User: My target is a STAS domain-containing protein from Pseudomonadota: MALTRNVSADGKVVTIKINGRFDFSVHQEFREAYDANCGKASDFVLDLANTEYIDSAACGMLLVFRDAVGGNNANISIANANHEIVRTLTMLQFHKMFKIA

My starting design is an 88-residue minibinder: NPFGNETKEEREDYFMKYAKIFFRMLKKLVETESDAEESKFKLAFIALMIGFIEYMMEVVPNSSNQALKKELKDVLKTAKDVHEKIAN

Predicted starting complex, target first:
Amino acid sequence: MALTRNVSADGKVVTIKINGRFDFSVHQEFREAYDANCGKASDFVLDLANTEYIDSAACGMLLVFRDAVGGNNANISIANANHEIVRTLTMLQFHKMFKIA
Amino acid sequence: NPFGNETKEEREDYFMKYAKIFFRMLKKLVETESDAEESKFKLAFIALMIGFIEYMMEVVPNSSNQALKKELKDVLKTAKDVHEKIAN
């Protein structure tokens, strides 16, 4: 599956895992993953361990996501990104808006 | 189909959000200083952004949503201008 979603037992942590390409093709699945539980979730984890590629549309999707789940108050971690993806995110100063692990 | 079950109105609302976000991203890209290697990376990134903006303009039908049409045209022009600025 291109995208999987997991919610912690207490409903407070939503983990979104992207497999393969992170681009506009997953737009609706990505939106639904963070919209479905925004009233209860306090923390979001974007797990990019199996993500091979990210483009500028996906970077835009990340900022829409952040604005939707709290803007400056959002608690979003981007986990397990490869070096090329980290370089892309750092170029955009996303380390100032997301926890990049 | 990246839109799935989105209505036309939901799609257009998201395209407006993307356009506004791309303005923010373009501002950050031009504001940060870069060496020659990072500038090449920025140019490739902006080229992909231009392609996606053009895609959004193509999938907006002959719609009465003039605000979205204007926003997409404006961000496309800005993206091209920023690309040219970084290339020089």

How does it sit on the target?

Expert: Two binder helices cover a largely nonpolar surface that includes target F24, G60, L63, V64, M91 and L92. Binder R24 and E37 form salt bridges with target D67 and R87 respectively, and the binder's opening loop reaches target Q28. All structures and outcomes here are computed predictions, not laboratory measurements.

User: Binder F45, in the second helix, rests against target S56, C59, T88, M91 and L92. Does F45->Y tighten or loosen the modelled complex?

Expert: It loosens the modelled complex greatly. Tyrosine keeps those contacts except T88, and binder M25 loses target C59. The added hydroxyl is probably costly to bury in this mostly nonpolar pocket.

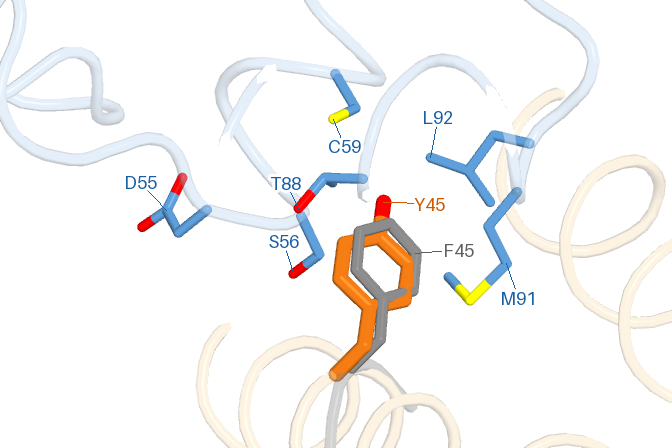
F45->Y amid target S56, C59, T88, M91 and L92, with the old side chain gray, the new one orange and target residues blue. Dashes in these pictures mark polar contacts in a single prediction; the description keeps to bonds found in a majority of the models.

User: Binder K28, in the first helix, grazes target L92 and M97. Does K28->V strengthen predicted binding?

Expert: Yes, predicted binding strengthens, and this variant becomes the working design, the baseline for further replacements. Valine settles against target L92, which likely suits a compact hydrophobic neighbor better than a charged one.

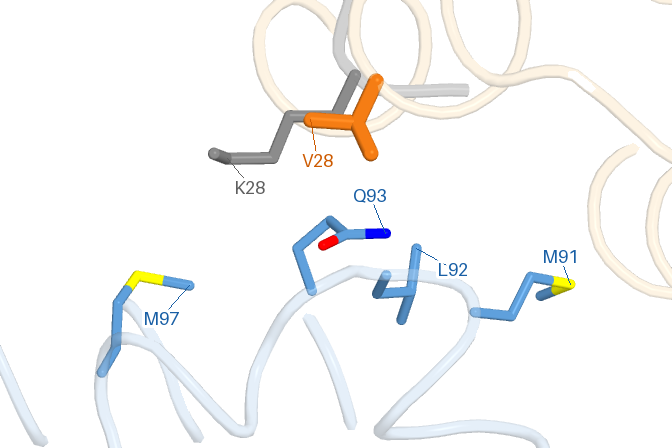
K28->V beside target L92, Q93 and M97.

User: Binder F52, in the second helix, touches target F24 and A57. Does F52->M improve predicted binding?

Expert: No, predicted binding is far worse. Methionine reaches the same residues, though binder Y18 shifts its hydrogen bond from target H27 to A57's backbone. A flexible chain may substitute poorly for a ring against target F24.

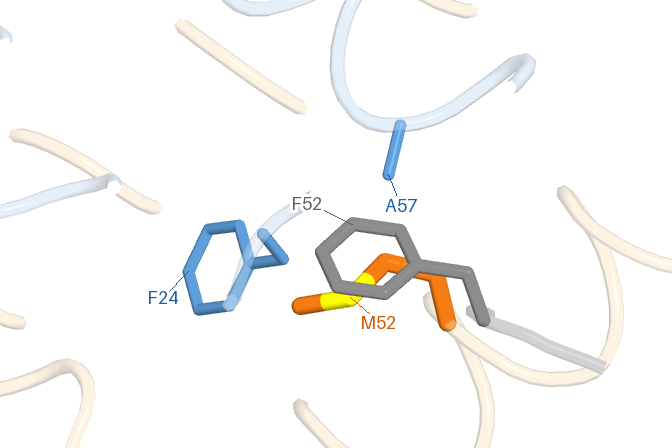
F52->M beside target F24 and A57.

User: Nearby, binder L48 skims target Y53, D55 and S56. Does L48->D tighten or loosen the modelled complex?

Expert: It tightens the modelled complex and joins the working design. Aspartate hydrogen-bonds to the backbone and side chain of target S56, which apparently outweighs the like charge of nearby target D55.

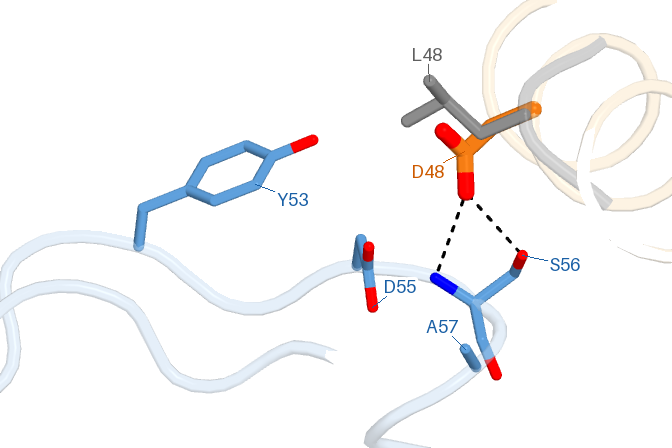
L48->D near target Y53, D55 and S56.

User: Binder G4, in the opening loop, brushes target Q28. Is G4->N expected to strengthen binding?

Expert: No, predicted binding stays about the same. Asparagine also hardly reaches target Q28, and binder P2 and E6 lose hydrogen bonds without evident cost.

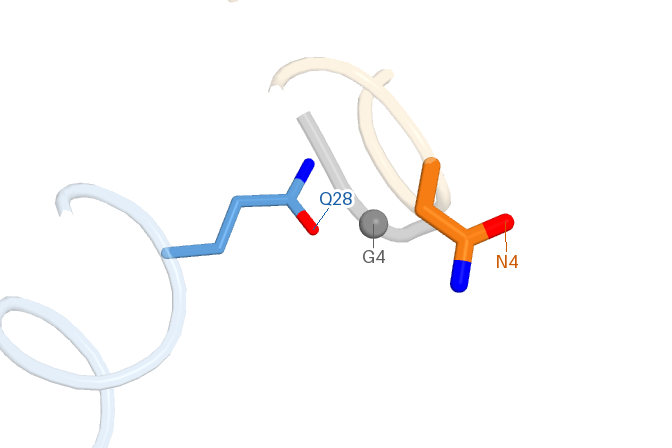
G4->N beside target Q28.

User: Binder L29, in the first helix, contacts target M91 and L92, while binder F41, in the second, covers target R87, T88 and M91. Does L29->K/F41->Q improve predicted binding?

Expert: No, it makes predicted binding worse. Lysine scarcely reaches leucine's partners, and binder V28 loses target L92 and Q93. Glutamine touches target M91 and hydrogen-bonds to R87. Lost hydrophobic cover may be responsible, but neither replacement can be blamed alone.

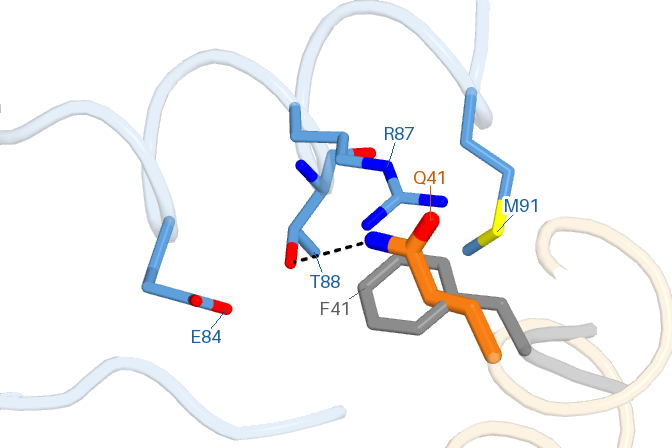
F41->Q near target R87, T88 and M91.

User: Does F41->I alone, removing the ring over target R87, T88 and M91, tighten or loosen the modelled complex?

Expert: Neither; the modelled complex is about as tight. Isoleucine keeps target R87 and M91, and binder E38 gains contact with the latter, so the ring seems dispensable.

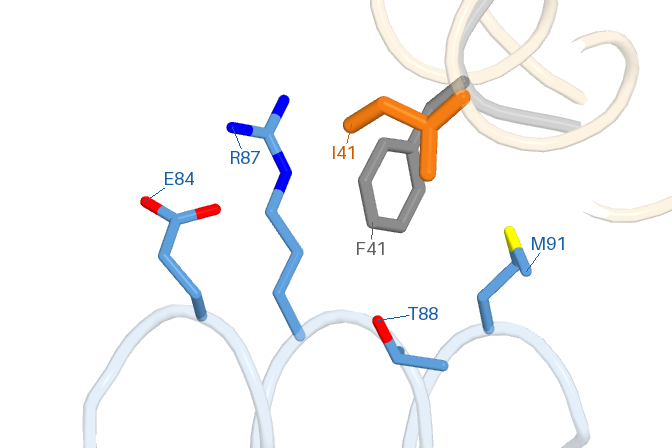
F41->I near target R87, T88 and M91.

User: Does L29->F, enlarging the side chain against target M91 and L92, strengthen predicted binding?

Expert: No, predicted binding holds level. Phenylalanine meets the same partners, suggesting that leucine already covers them adequately.

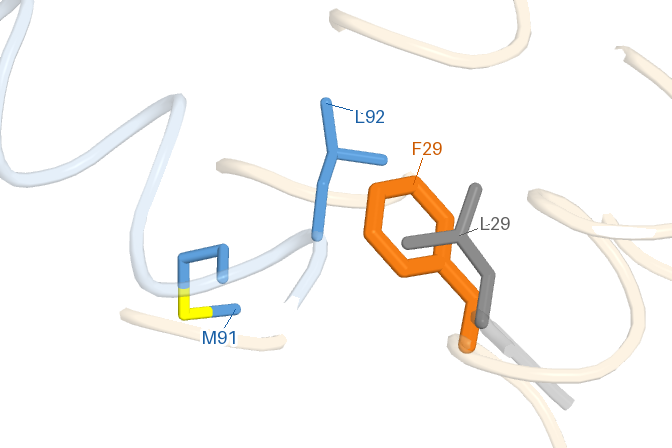
L29->F beside target M91 and L92.

User: Binder E6, in the opening loop, hydrogen-bonds to target H27 and forms a salt bridge with R31. Does E6->Q improve predicted binding?

Expert: No, the prediction is roughly neutral. Glutamine still lies against target R31 but loses both polar interactions, so they probably contribute little overall.

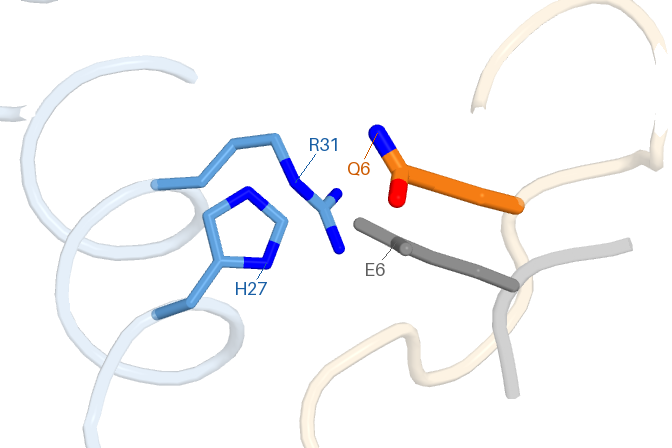
E6->Q beside target H27 and R31.

User: Returning to the binder residues around target M91, does L29->H/F41->M tighten or loosen the modelled complex?

Expert: Neither; modelled binding is essentially unchanged. Histidine only grazes target M91 and L92, while methionine contacts R87 and M91. Reduced contact at binder position 29 therefore seems insufficient to explain the L29->K/F41->Q result.

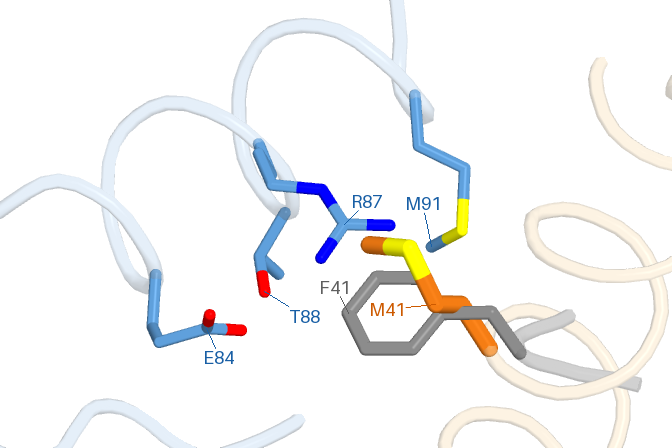
F41->M near target R87, T88 and M91.

User: Binder F15, in the first helix, lightly touches target F24. Does F15->L strengthen predicted binding?

Expert: No, predicted binding stays similar. Leucine makes no lasting target contact, and the ring's marginal contact was probably worth little.

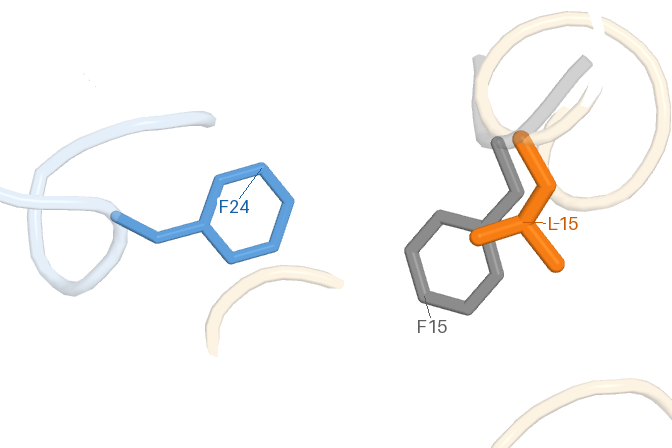
F15->L near target F24.

User: Binder E38, in the second helix, has no consistent target contact, unlike binder F41 over target R87, T88 and M91. Does E38->I/F41->M improve predicted binding?

Expert: No, it is computed to be roughly neutral. Methionine retains target R87 and M91, and isoleucine just brushes M91, perhaps too lightly to matter.

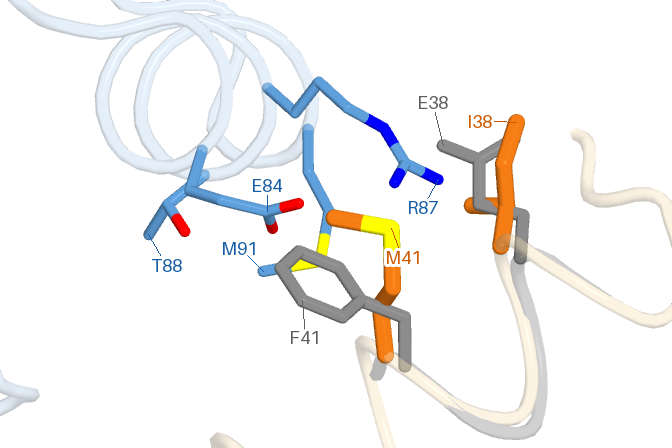
E38->I/F41->M near target R87, T88 and M91.

User: Does F41->M by itself, on that same patch, tighten or loosen the modelled complex?

Expert: Neither; the prediction hardly moves. Methionine again keeps target R87 and M91 without T88. This suggests that the accompanying L29->H and E38->I were also near neutral.

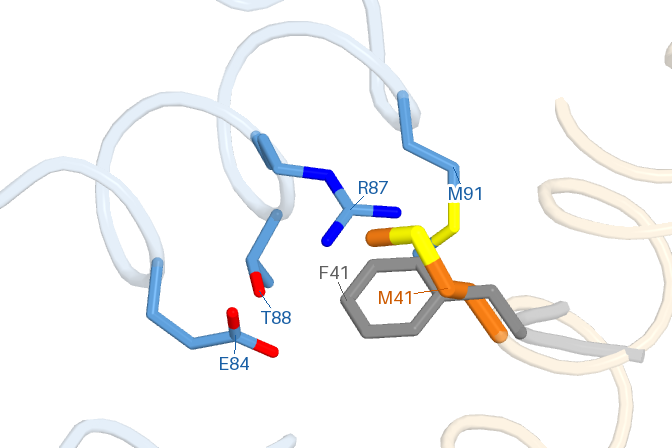
F41->M beside target E84, R87, T88 and M91.

User: Does F15->V/F41->W, changing the rings near target F24 and over target R87, T88 and M91, strengthen predicted binding?

Expert: No, predicted binding is much the same. Valine has no stable target contact, and tryptophan keeps T88 and M91 but leaves R87. Binder position 41 seems to accept varied hydrophobic shapes.

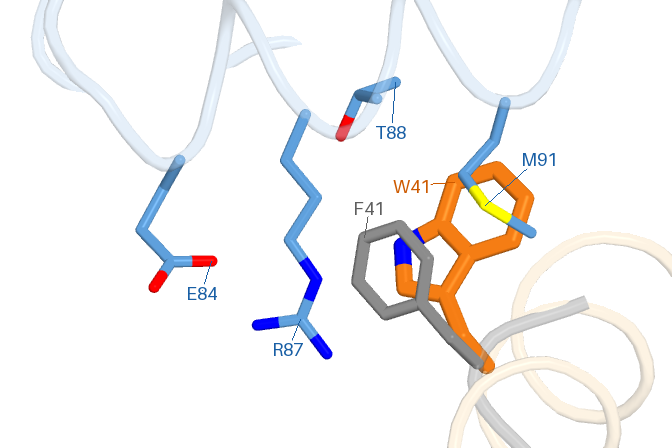
F41->W near target R87, T88 and M91.

User: Binder K17, in the first helix, leans on target V64. Does K17->E improve predicted binding?

Expert: No, the charge reversal is roughly neutral in the model. Glutamate keeps that contact while approaching negatively charged target D67. The contact probably relies on the carbon stem that both side chains share.

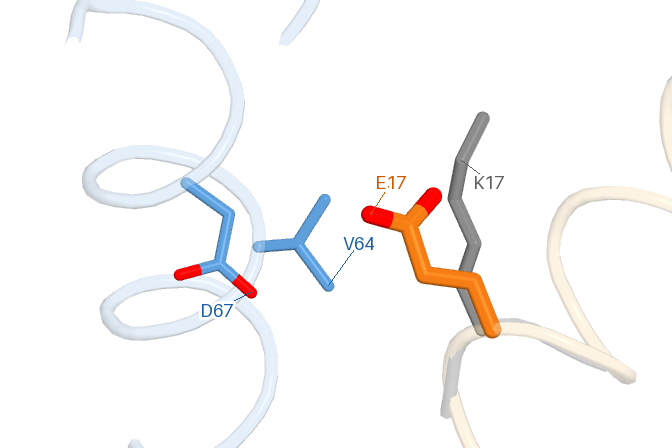
K17->E beside target V64 and D67.

User: In the same helix, binder Y18 contacts target F24, G60, M61 and V64 and hydrogen-bonds to H27. Binder I21 touches target G60 and L63. Does Y18->L/I21->A tighten or loosen the modelled complex?

Expert: It tightens the modelled complex, and both replacements enter the working design. Leucine keeps target F24, G60 and M61, and alanine keeps G60 and L63. Binder Y14 gains target F24 and M61, while binder P2 loses its contacts. Smaller side chains may let the helix seat better over target G60, though their separate contributions are unknown.

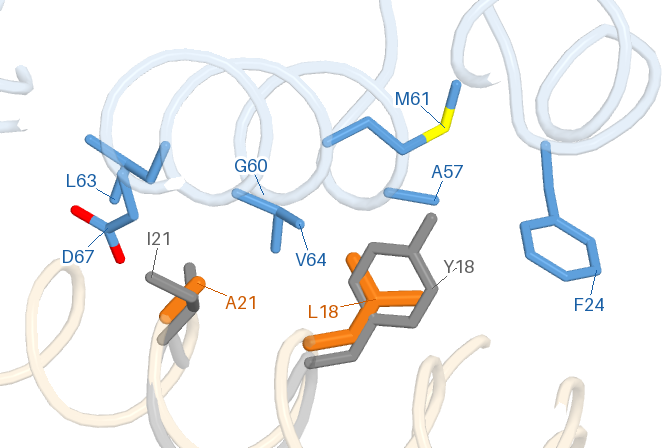
Y18->L/I21->A facing target F24, G60, M61, L63 and V64.

User: Neighboring binder F22 now lies against target S56, A57 and G60. Does F22->M strengthen predicted binding?

Expert: No, predicted binding remains comparable. Methionine merely skims target A57, and binder D48 and M49 lose packing against target S56. The contacts do not explain why this costs so little.

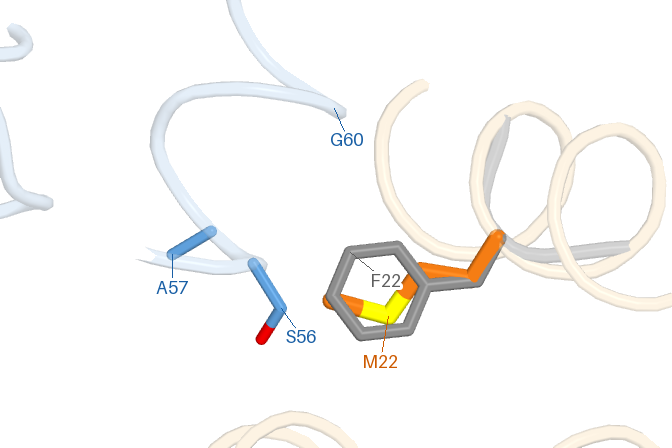
F22->M beside target S56, A57 and G60.

User: Binder Y14, in the first helix, spans target F24, H27, R31, M61 and V64, and binder F41 still covers target R87, T88 and M91. Does Y14->M/F41->M improve predicted binding?

Expert: No, the predicted effect is roughly neutral. Binder M14 keeps only target V64, while binder M41 keeps target R87 and M91. Tyrosine's broad reach may matter less than it appears to.

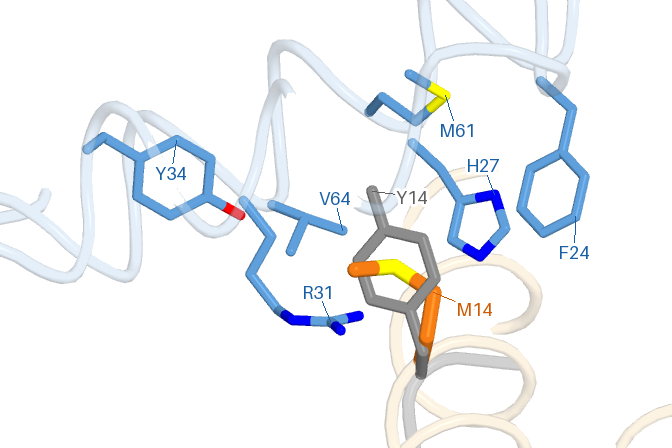
Y14->M near target F24, H27, R31, M61 and V64.

User: Which variant is best overall, and what does this target want from a binder?

Expert: The best carries Y18->L/I21->A/K28->V/L48->D and is predicted to bind far better than the start, with a confidently modelled interface. Its sequence is: NPFGNETKEEREDYFMKLAKAFFRMLKVLVETESDAEESKFKLAFIADMIGFIEYMMEVVPNSSNQALKKELKDVLKTAKDVHEKIAN

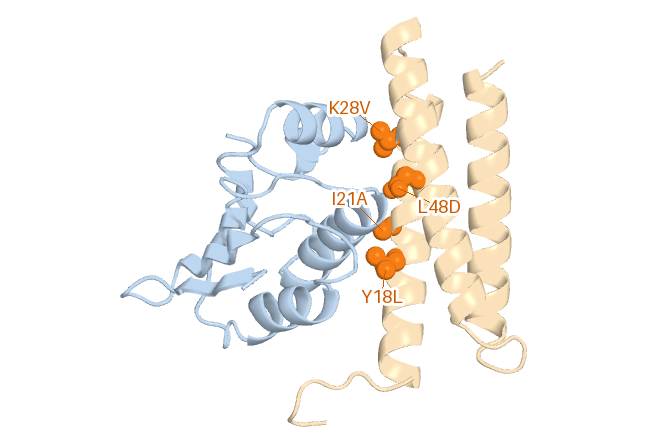
The whole final complex, with the target pale blue, the binder pale orange and the side chains of Y18->L/I21->A/K28->V/L48->D as orange spheres.

The predictions favor phenylalanine at binder position 45, against target C59, M91 and L92, and at position 52, against target F24 and A57. Around these anchors they favor aspartate at 48 to hydrogen-bond with target S56, valine at 28 against target L92, and the smaller pairing of leucine at 18 with alanine at 21 over target G60.

Binder position 41 accepts several hydrophobic side chains, and the replacements at 4, 6, 14, 15, 17, 22 and 38 make little predicted difference. The predictions argue against adding a hydroxyl at 45, trading the ring at 52 for methionine, or combining lysine at 29 with glutamine at 41 around target M91.